# Nanobody mutants against the AlpA-like prophage CP4-57 regulatory protein of Pseudomonas

Target sequence: MHLDTQKTLIRQSSLIEHLDLSRSGLDKLRKKDATFPKPIKDGPHRQATNFYVVAEVEAWIQAQIEKRDNA

Starting nanobody, numbered sequentially along the chain: EVQLVESGGGVVQPGGSLRLSCAASGFTYLLSIDYWYRQAAGIERELIARIHALGGTNYVDSVKGRFTISRDNSENTMYLQMNSLRAEDTGLYYCAKTIPDTERDDATIWGQGTLVTVSS

Co-folded model of the target and the binder:
């Protein structure tokens, strides 16, 4: 069991909750910010579900904090 | 080893202020929802404040305008600033974090609590 998990996925619905966004808010963010992580599609599902790599989202959050603090 | 440790509780007069801290160790998740709960004797634990990963906050009505939740990601610590304290704010205050998990449910980590007593 890893205490430092290298790769953890989060469902888009959970991500929205953690970021306090709406689904449309996330869609806007993805369109406007090319640095926001790209989703992983649940390929065989008829209604594809997006997942995100947690480490990628956290790196993005850290970058936003650094922009604010360095601006 | 993953844990949350609250500090800053104590005895204060009505109208006074306290600042609670919740230090996380053994993990650093920026993508978390952070909470403060409180529990008075004989009552169920009550959520009082919440802060999301990008800084959105929510409060229960009984603490709005008096309490402020915040977090400092560089120190891996969150805070609860409590102003205009009242006798009914007396209780054990817990911090909690909900972090992402690859198994359907997010994981919630709890602190052990810090006691706040408001008495004249």
């Amino acid at each position: 069991m890893h205490l430092d998990t290298q790769k953890t996925l989060i469902r888009q619905s959970s991500l929205i909750e953690h970021l306090d966004l709406s689904r449309s808010g996330l869609d806007k963010l993805r369109k406007k910010d090319a640095t926001f992580p790209k989703p992983i599609k649940d390929g065989p599902h008829r209604q594809a579900t997006n997942f995100y790599v947690v480490a990628e989202v956290e790196a993005w959050i850290q970058a936003q904090i650094e922009k604010r603090d360095n601006a | 080893e993953v844990q949350l440790v609250e500090s800053g509780g104590g005895v204060v007069q009505p109208g006074g202020s306290l600042r609670l801290s919740c230090a996380a160790s053994g993990f650093t998740y920026l993508l978390s929802i952070d909470y403060w709960y409180r529990q008075a004797a004989g009552i169920e634990r009550e959520l009082i404040a919440r802060i999301h990963a990008l800084g959105g906050t929510n409060y229960v009505d009984s603490v709005k305008g008096r309490f402020t939740i915040s977090r400092d990601n560089s120190e891996n610590t969150m805070y609860l600033q409590m102003n205009s304290l009242r006798a009914e704010d007396t209780g054990l205050y817990y911090c909690a974090k909900t972090i992402p998990d690859t198994e359907r449910d997010d994981a919630t980590i709890w602190g052990q609590g810090t006691l706040v007593t408001v008495s004249s």

All structures and binding changes were computed by a model that predicts and rates each complex, and none was measured.

## P to G at position 100, D to R at position 101

This pair of CDR3 mutations left predicted binding about the same, so the starting design remained the running best. P100 had rested against target V54, whereas the G100 backbone hydrogen-bonded to target H18. R101 leaned on target T8, and binder T102 gained hydrogen bonds to target L9, but binder Y29 lost contact with target E58. Gains and losses may have cancelled.

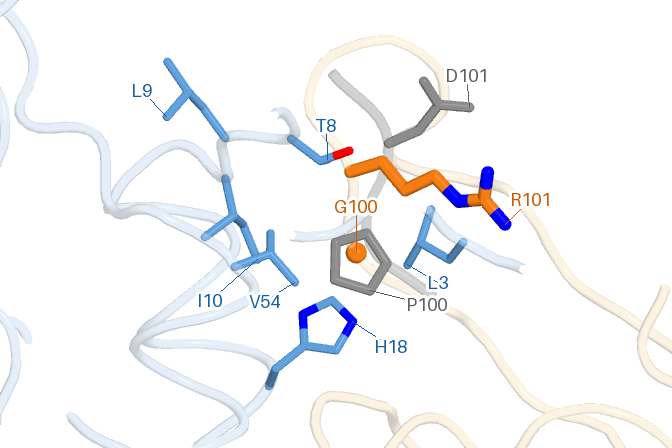
P to G at position 100 and D to R at position 101, with old side chains gray, new ones orange, and target residues including T8, H18 and V54 blue. Dashes in these pictures mark polar contacts in a single prediction; the text counts only contacts that most of the models share.

## G to T at position 56

With threonine at this CDR2 position, predicted binding was stronger, and the mutant became the running best. Glycine, lacking a side chain, had hardly reached D20 in a target loop. Threonine lay against that aspartate and hydrogen-bonded to it, a pairing of hydroxyl and carboxylate that probably explained the gain.

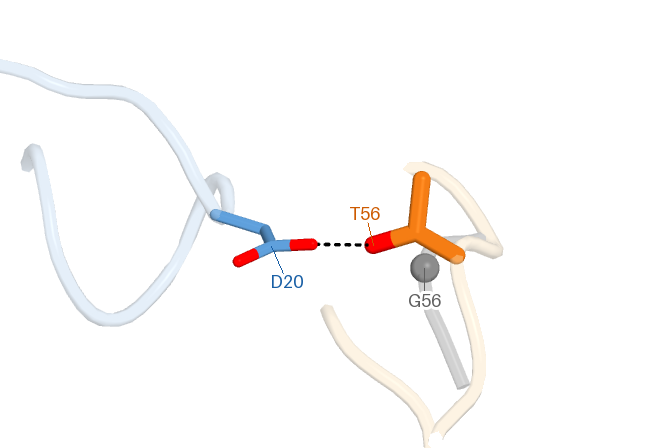
G to T at position 56, beside target D20.

## T to P at position 102

The proline mutant ranked level with the running best and was not kept. Its ring settled against target T8, which threonine had only grazed, but this closer CDR3 contact seemed to matter little.

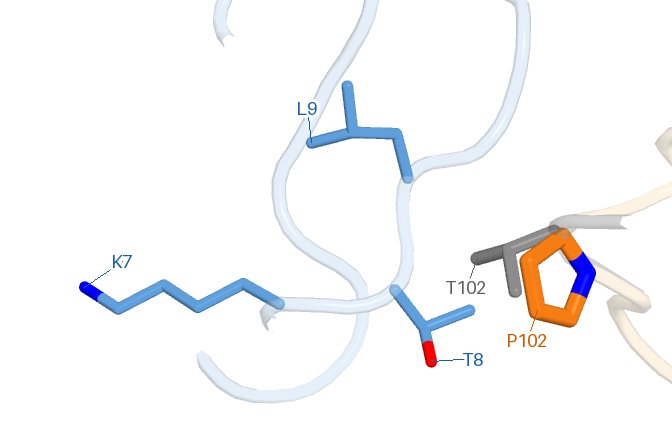
T to P at position 102, with target K7, T8 and L9.

## P to H at position 100

Histidine here ranked lower. Proline had touched the hydrophobic target residues I10 and V54. Histidine kept I10 and hydrogen-bonded to the target L9 backbone, but both it and binder Y29 lost V54. The new bond apparently did not repay the lost nonpolar contact.

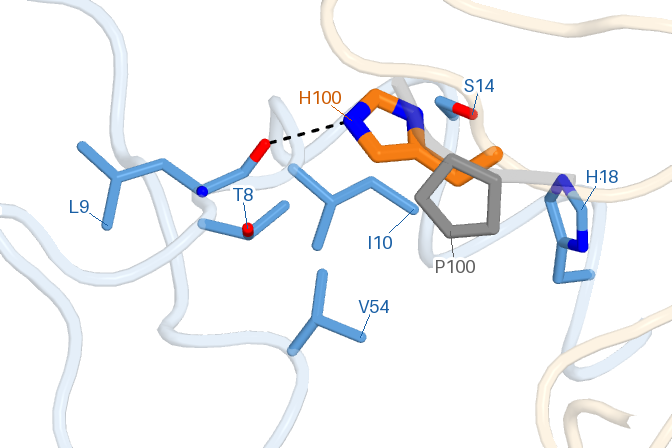
P to H at position 100, near target L9, I10 and V54.

## L to N at position 31

Predicted binding was far weaker with asparagine at this CDR1 position. Leucine had nestled among target I10, L15, H18, V54, V57, E58 and I61, with its backbone hydrogen-bonded to E58. The mutant could not be placed reliably on the target. A polar amide was probably a poor substitute for leucine in so hydrophobic a pocket.

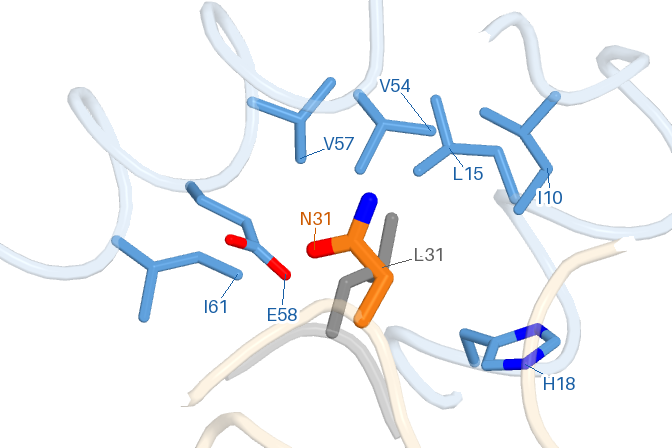
L to N at position 31, laid onto the earlier design's pose among target I10, L15, V57 and I61.

## T to V at position 28, A to V at position 107

The double valine mutant ranked higher and became the running best. Neither position made a lasting contact with the target before or after, so the contacts did not explain the gain, and neither mutation could be credited alone.

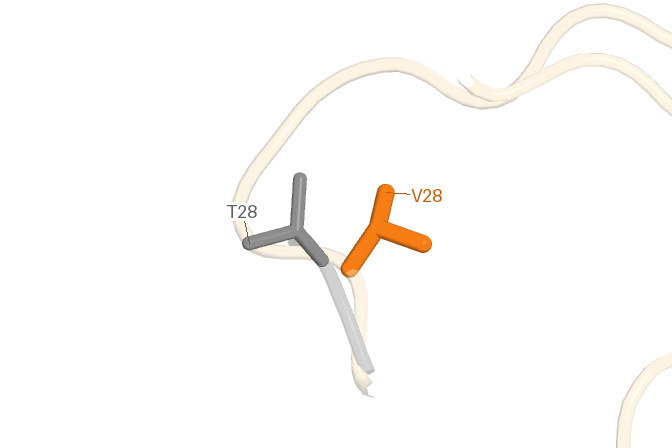
T to V at position 28, with no target residue near enough to draw.

## S to T at position 32

Threonine made no appreciable difference to predicted binding, and serine was retained. Both residues only brushed target H18, so the added methyl group found no new partner.

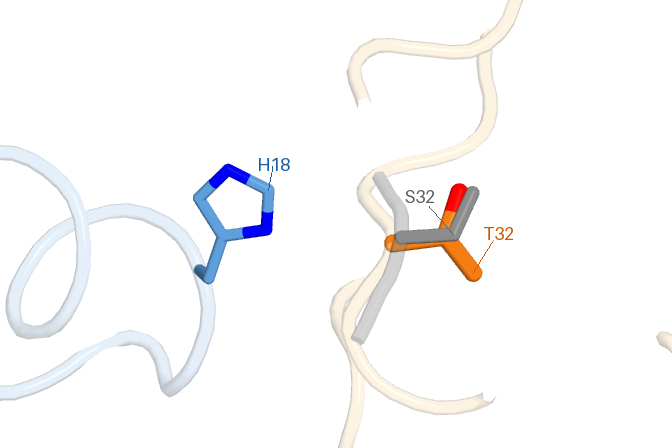
S to T at position 32, beside target H18.

## L to I at position 54, T to Y at position 98

Together these mutations ranked far lower. L54 had covered target L19, W60 and I61, while isoleucine, which branches nearer the backbone, reached only L19. Y98 pressed on target H18, which threonine had scarcely met, and binder L30 lost target I61 and Q62. Reduced hydrophobic coverage was a plausible cause, though either mutation could have contributed.

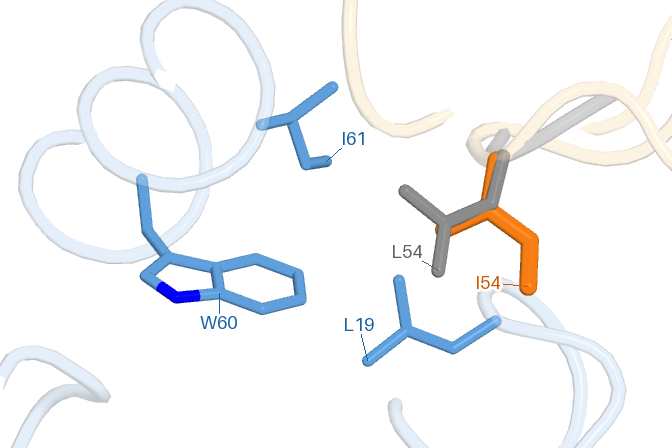
L to I at position 54, with target L19, W60 and I61.

## A to L at position 53

Leucine in place of alanine made predicted binding much weaker. The A53 backbone had hydrogen-bonded to the backbone of target H18. Leucine lost that bond and reached target I61, while binder L31 and L54 both lost I61, and L54 also lost target W60. The larger side chain seemed to displace its neighbours, at a cost beyond what a new bond from binder H52 to target E17 could offset.

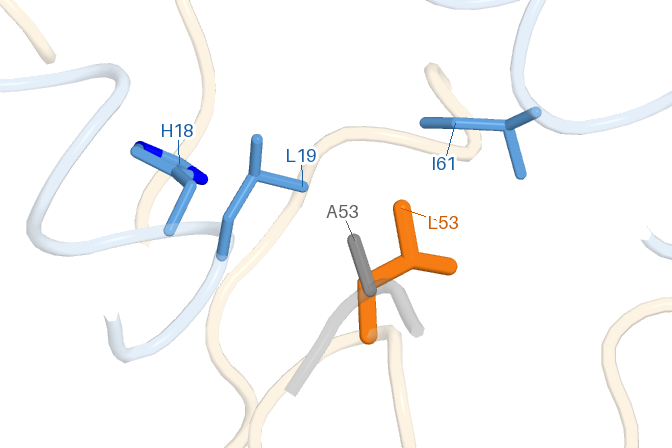
A to L at position 53, near target H18, L19 and I61.

## I to T at position 33

This mutation strengthened predicted binding and was carried into the running best. Isoleucine had simply lain against target E17 and H18. Threonine hydrogen-bonded to H18 through both backbone and side chain, and binder T98 also closed against that histidine. A small hydroxyl-bearing residue appeared to suit this polar stretch of helix.

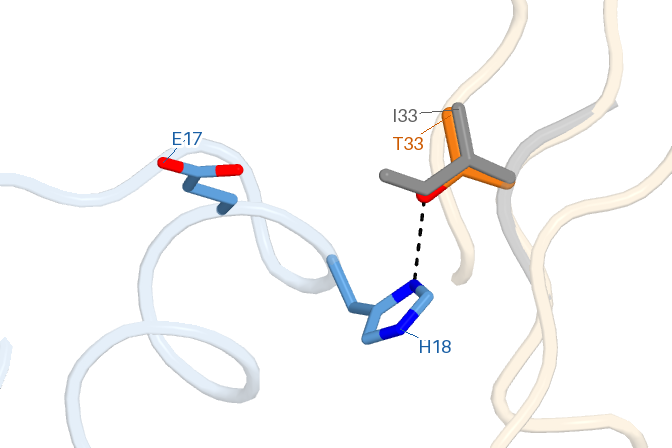
I to T at position 33, with target E17 and H18.

## D to T at position 106

The threonine mutant ranked lower than the running best. Aspartate had hydrogen-bonded to target H18, whereas threonine only skimmed target S14 and H18. Losing that bond was the likely cost.

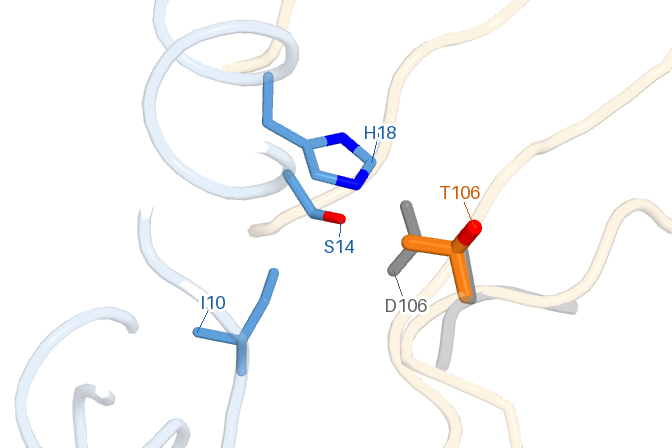
D to T at position 106, near target I10, S14 and H18.

## L to R at position 30, T to Y at position 98

Predicted binding was far weaker for this pair. R30 kept the backbone bond to target E58 and added a hydrogen bond to target Q62, but gave up leucine's contact with target I61. Y98 touched target H18, as threonine had. Both mutants containing Y98 fell far behind, which cast suspicion on its bulk, but it was never tried alone.

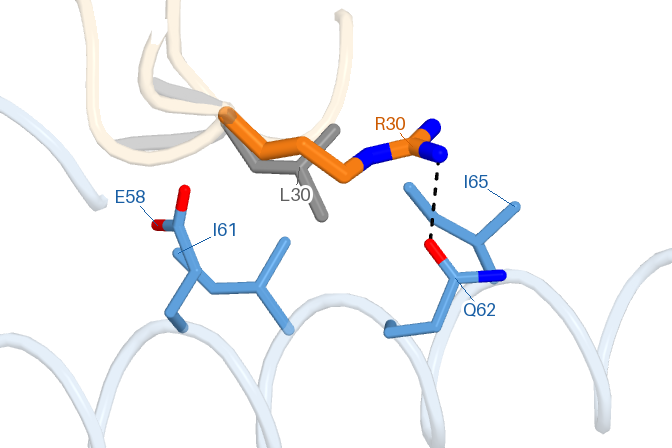
L to R at position 30, with target E58, I61 and Q62.

## Y to F at position 29, H to W at position 52

These aromatic replacements ranked lower. F29 kept target V54 and E58 and added target T5. W52 preserved histidine's contacts with target H18 and D20 and hydrogen-bonded to the target E17 backbone, but binder T56 no longer lay against D20. The larger ring may have crowded it.

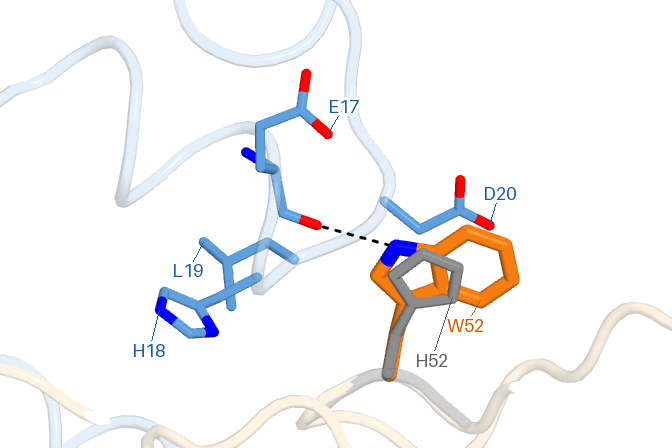
H to W at position 52, beside target E17, H18 and D20.

## Y to F at position 29

Phenylalanine alone left predicted binding essentially unchanged and was not kept. It held target V54 and E58 and added target L3 and T5, while binder L31 lost target L15 and V54. The tyrosine hydroxyl thus seemed dispensable, which pointed to W52 as the likely liability in the preceding mutant.

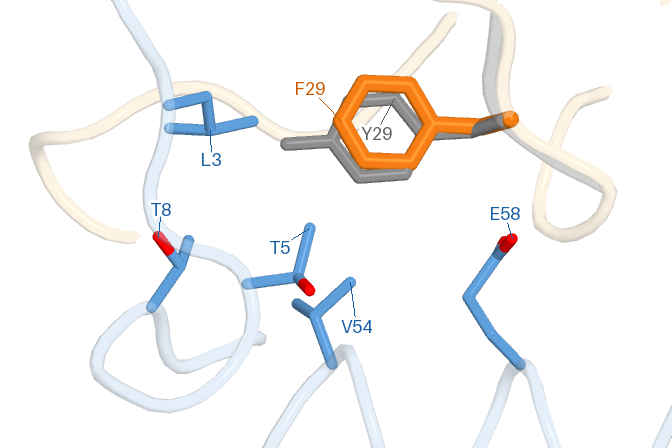
Y to F at position 29, with target L3, T5, V54 and E58.

## D to L at position 106

Leucine at this position ranked far lower. It rested against target S14 and H18 but could not reproduce aspartate's hydrogen bond to H18. Taken with the threonine result, this suggested that the site needed a well-placed hydrogen-bond acceptor more than added surface.

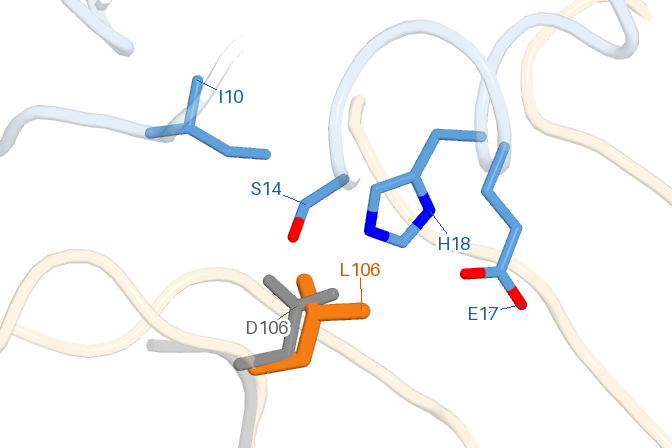
D to L at position 106, near target S14, E17 and H18.

## L to I at position 30, R to Q at position 104

The ranking hardly moved with these mutations, and the running best stood. I30 preserved leucine's backbone bond to target E58 and its contacts with target I61 and Q62. Q104 stayed against target F51 but lost arginine's salt bridge to target D42, while binder Y29 gained a hydrogen bond to target T8. The mutations may have been individually harmless or may have offset each other.

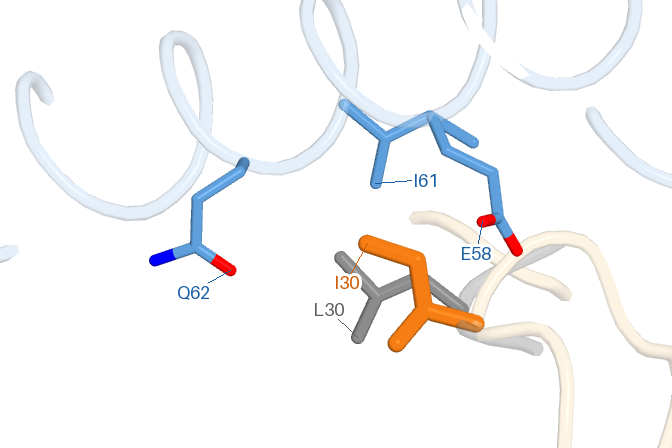
L to I at position 30, with target E58, I61 and Q62.

## T to N at position 33

Asparagine weakened predicted binding greatly. It touched target H18 without threonine's hydrogen bonds, and binder T98 lost H18 as well. A new salt bridge between binder R50 and target E17 did not compensate. Polarity alone seemed insufficient without threonine's geometry.

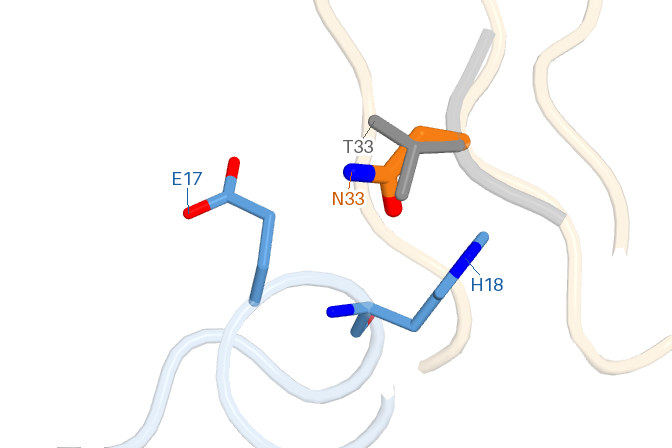
T to N at position 33, beside target E17 and H18.

## T to L at position 33, H to K at position 52

This mutant ranked lower. L33 lay against target E17 and H18 without hydrogen-bonding, and binder T98 again lost H18. K52 gave up histidine's contact with H18 but formed salt bridges with target E17 and D20, and binder R50 also paired with E17. The losses around H18 probably outweighed the new charge pairs, although the two mutations were not separated.

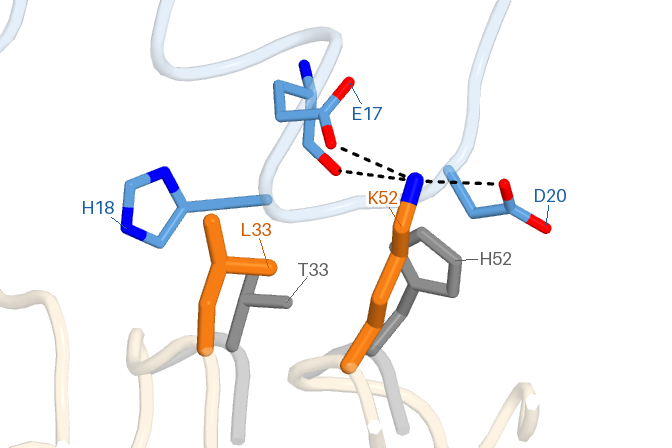
T to L at position 33 and H to K at position 52, with target E17, H18 and D20.

## The overall best design

The last running best carried G to T at position 56, T to V at position 28, A to V at position 107 and I to T at position 33. Its predicted binding was far stronger than that of the start, and its interface was modelled with moderate confidence.

Final sequence: EVQLVESGGGVVQPGGSLRLSCAASGFVYLLSTDYWYRQAAGIERELIARIHALGTTNYVDSVKGRFTISRDNSENTMYLQMNSLRAEDTGLYYCAKTIPDTERDDVTIWGQGTLVTVSS

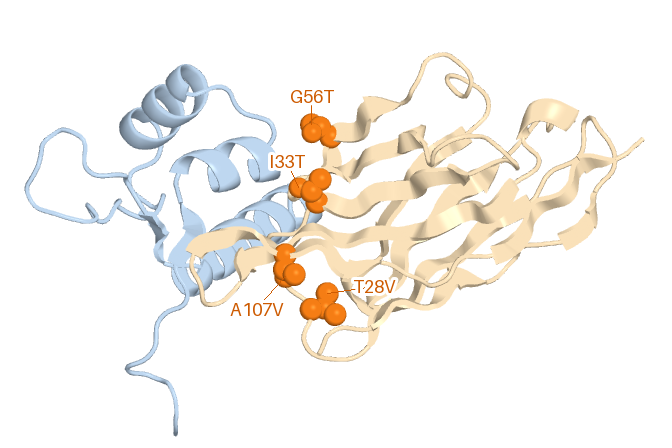
The whole final complex, with the target pale blue, the binder pale orange and side chains that differ from the start as orange spheres.

## What the target wanted from a binder

The predictions favored aliphatic side chains against the hydrophobic surface around target I61. Binder L31 filled the pocket, L54 covered target L19, W60 and I61, and position 30 appeared to accept leucine or isoleucine. Nearby, tyrosine and phenylalanine served about equally at position 29.

Around target H18 and D20, the predictions favored precisely placed hydrogen bonds from binder T33, D106, T56 and the backbone of a small A53, with H52 and T98 alongside. The valines at positions 28 and 107 were favored as a pair, for no reason visible in the contacts.

The predictions disfavored a polar amide at position 31, histidine at 100, extra bulk at 53 and probably 52, and possibly tyrosine at 98. New contacts and salt bridges did not make up for losing the hydrogen bonds to target H18.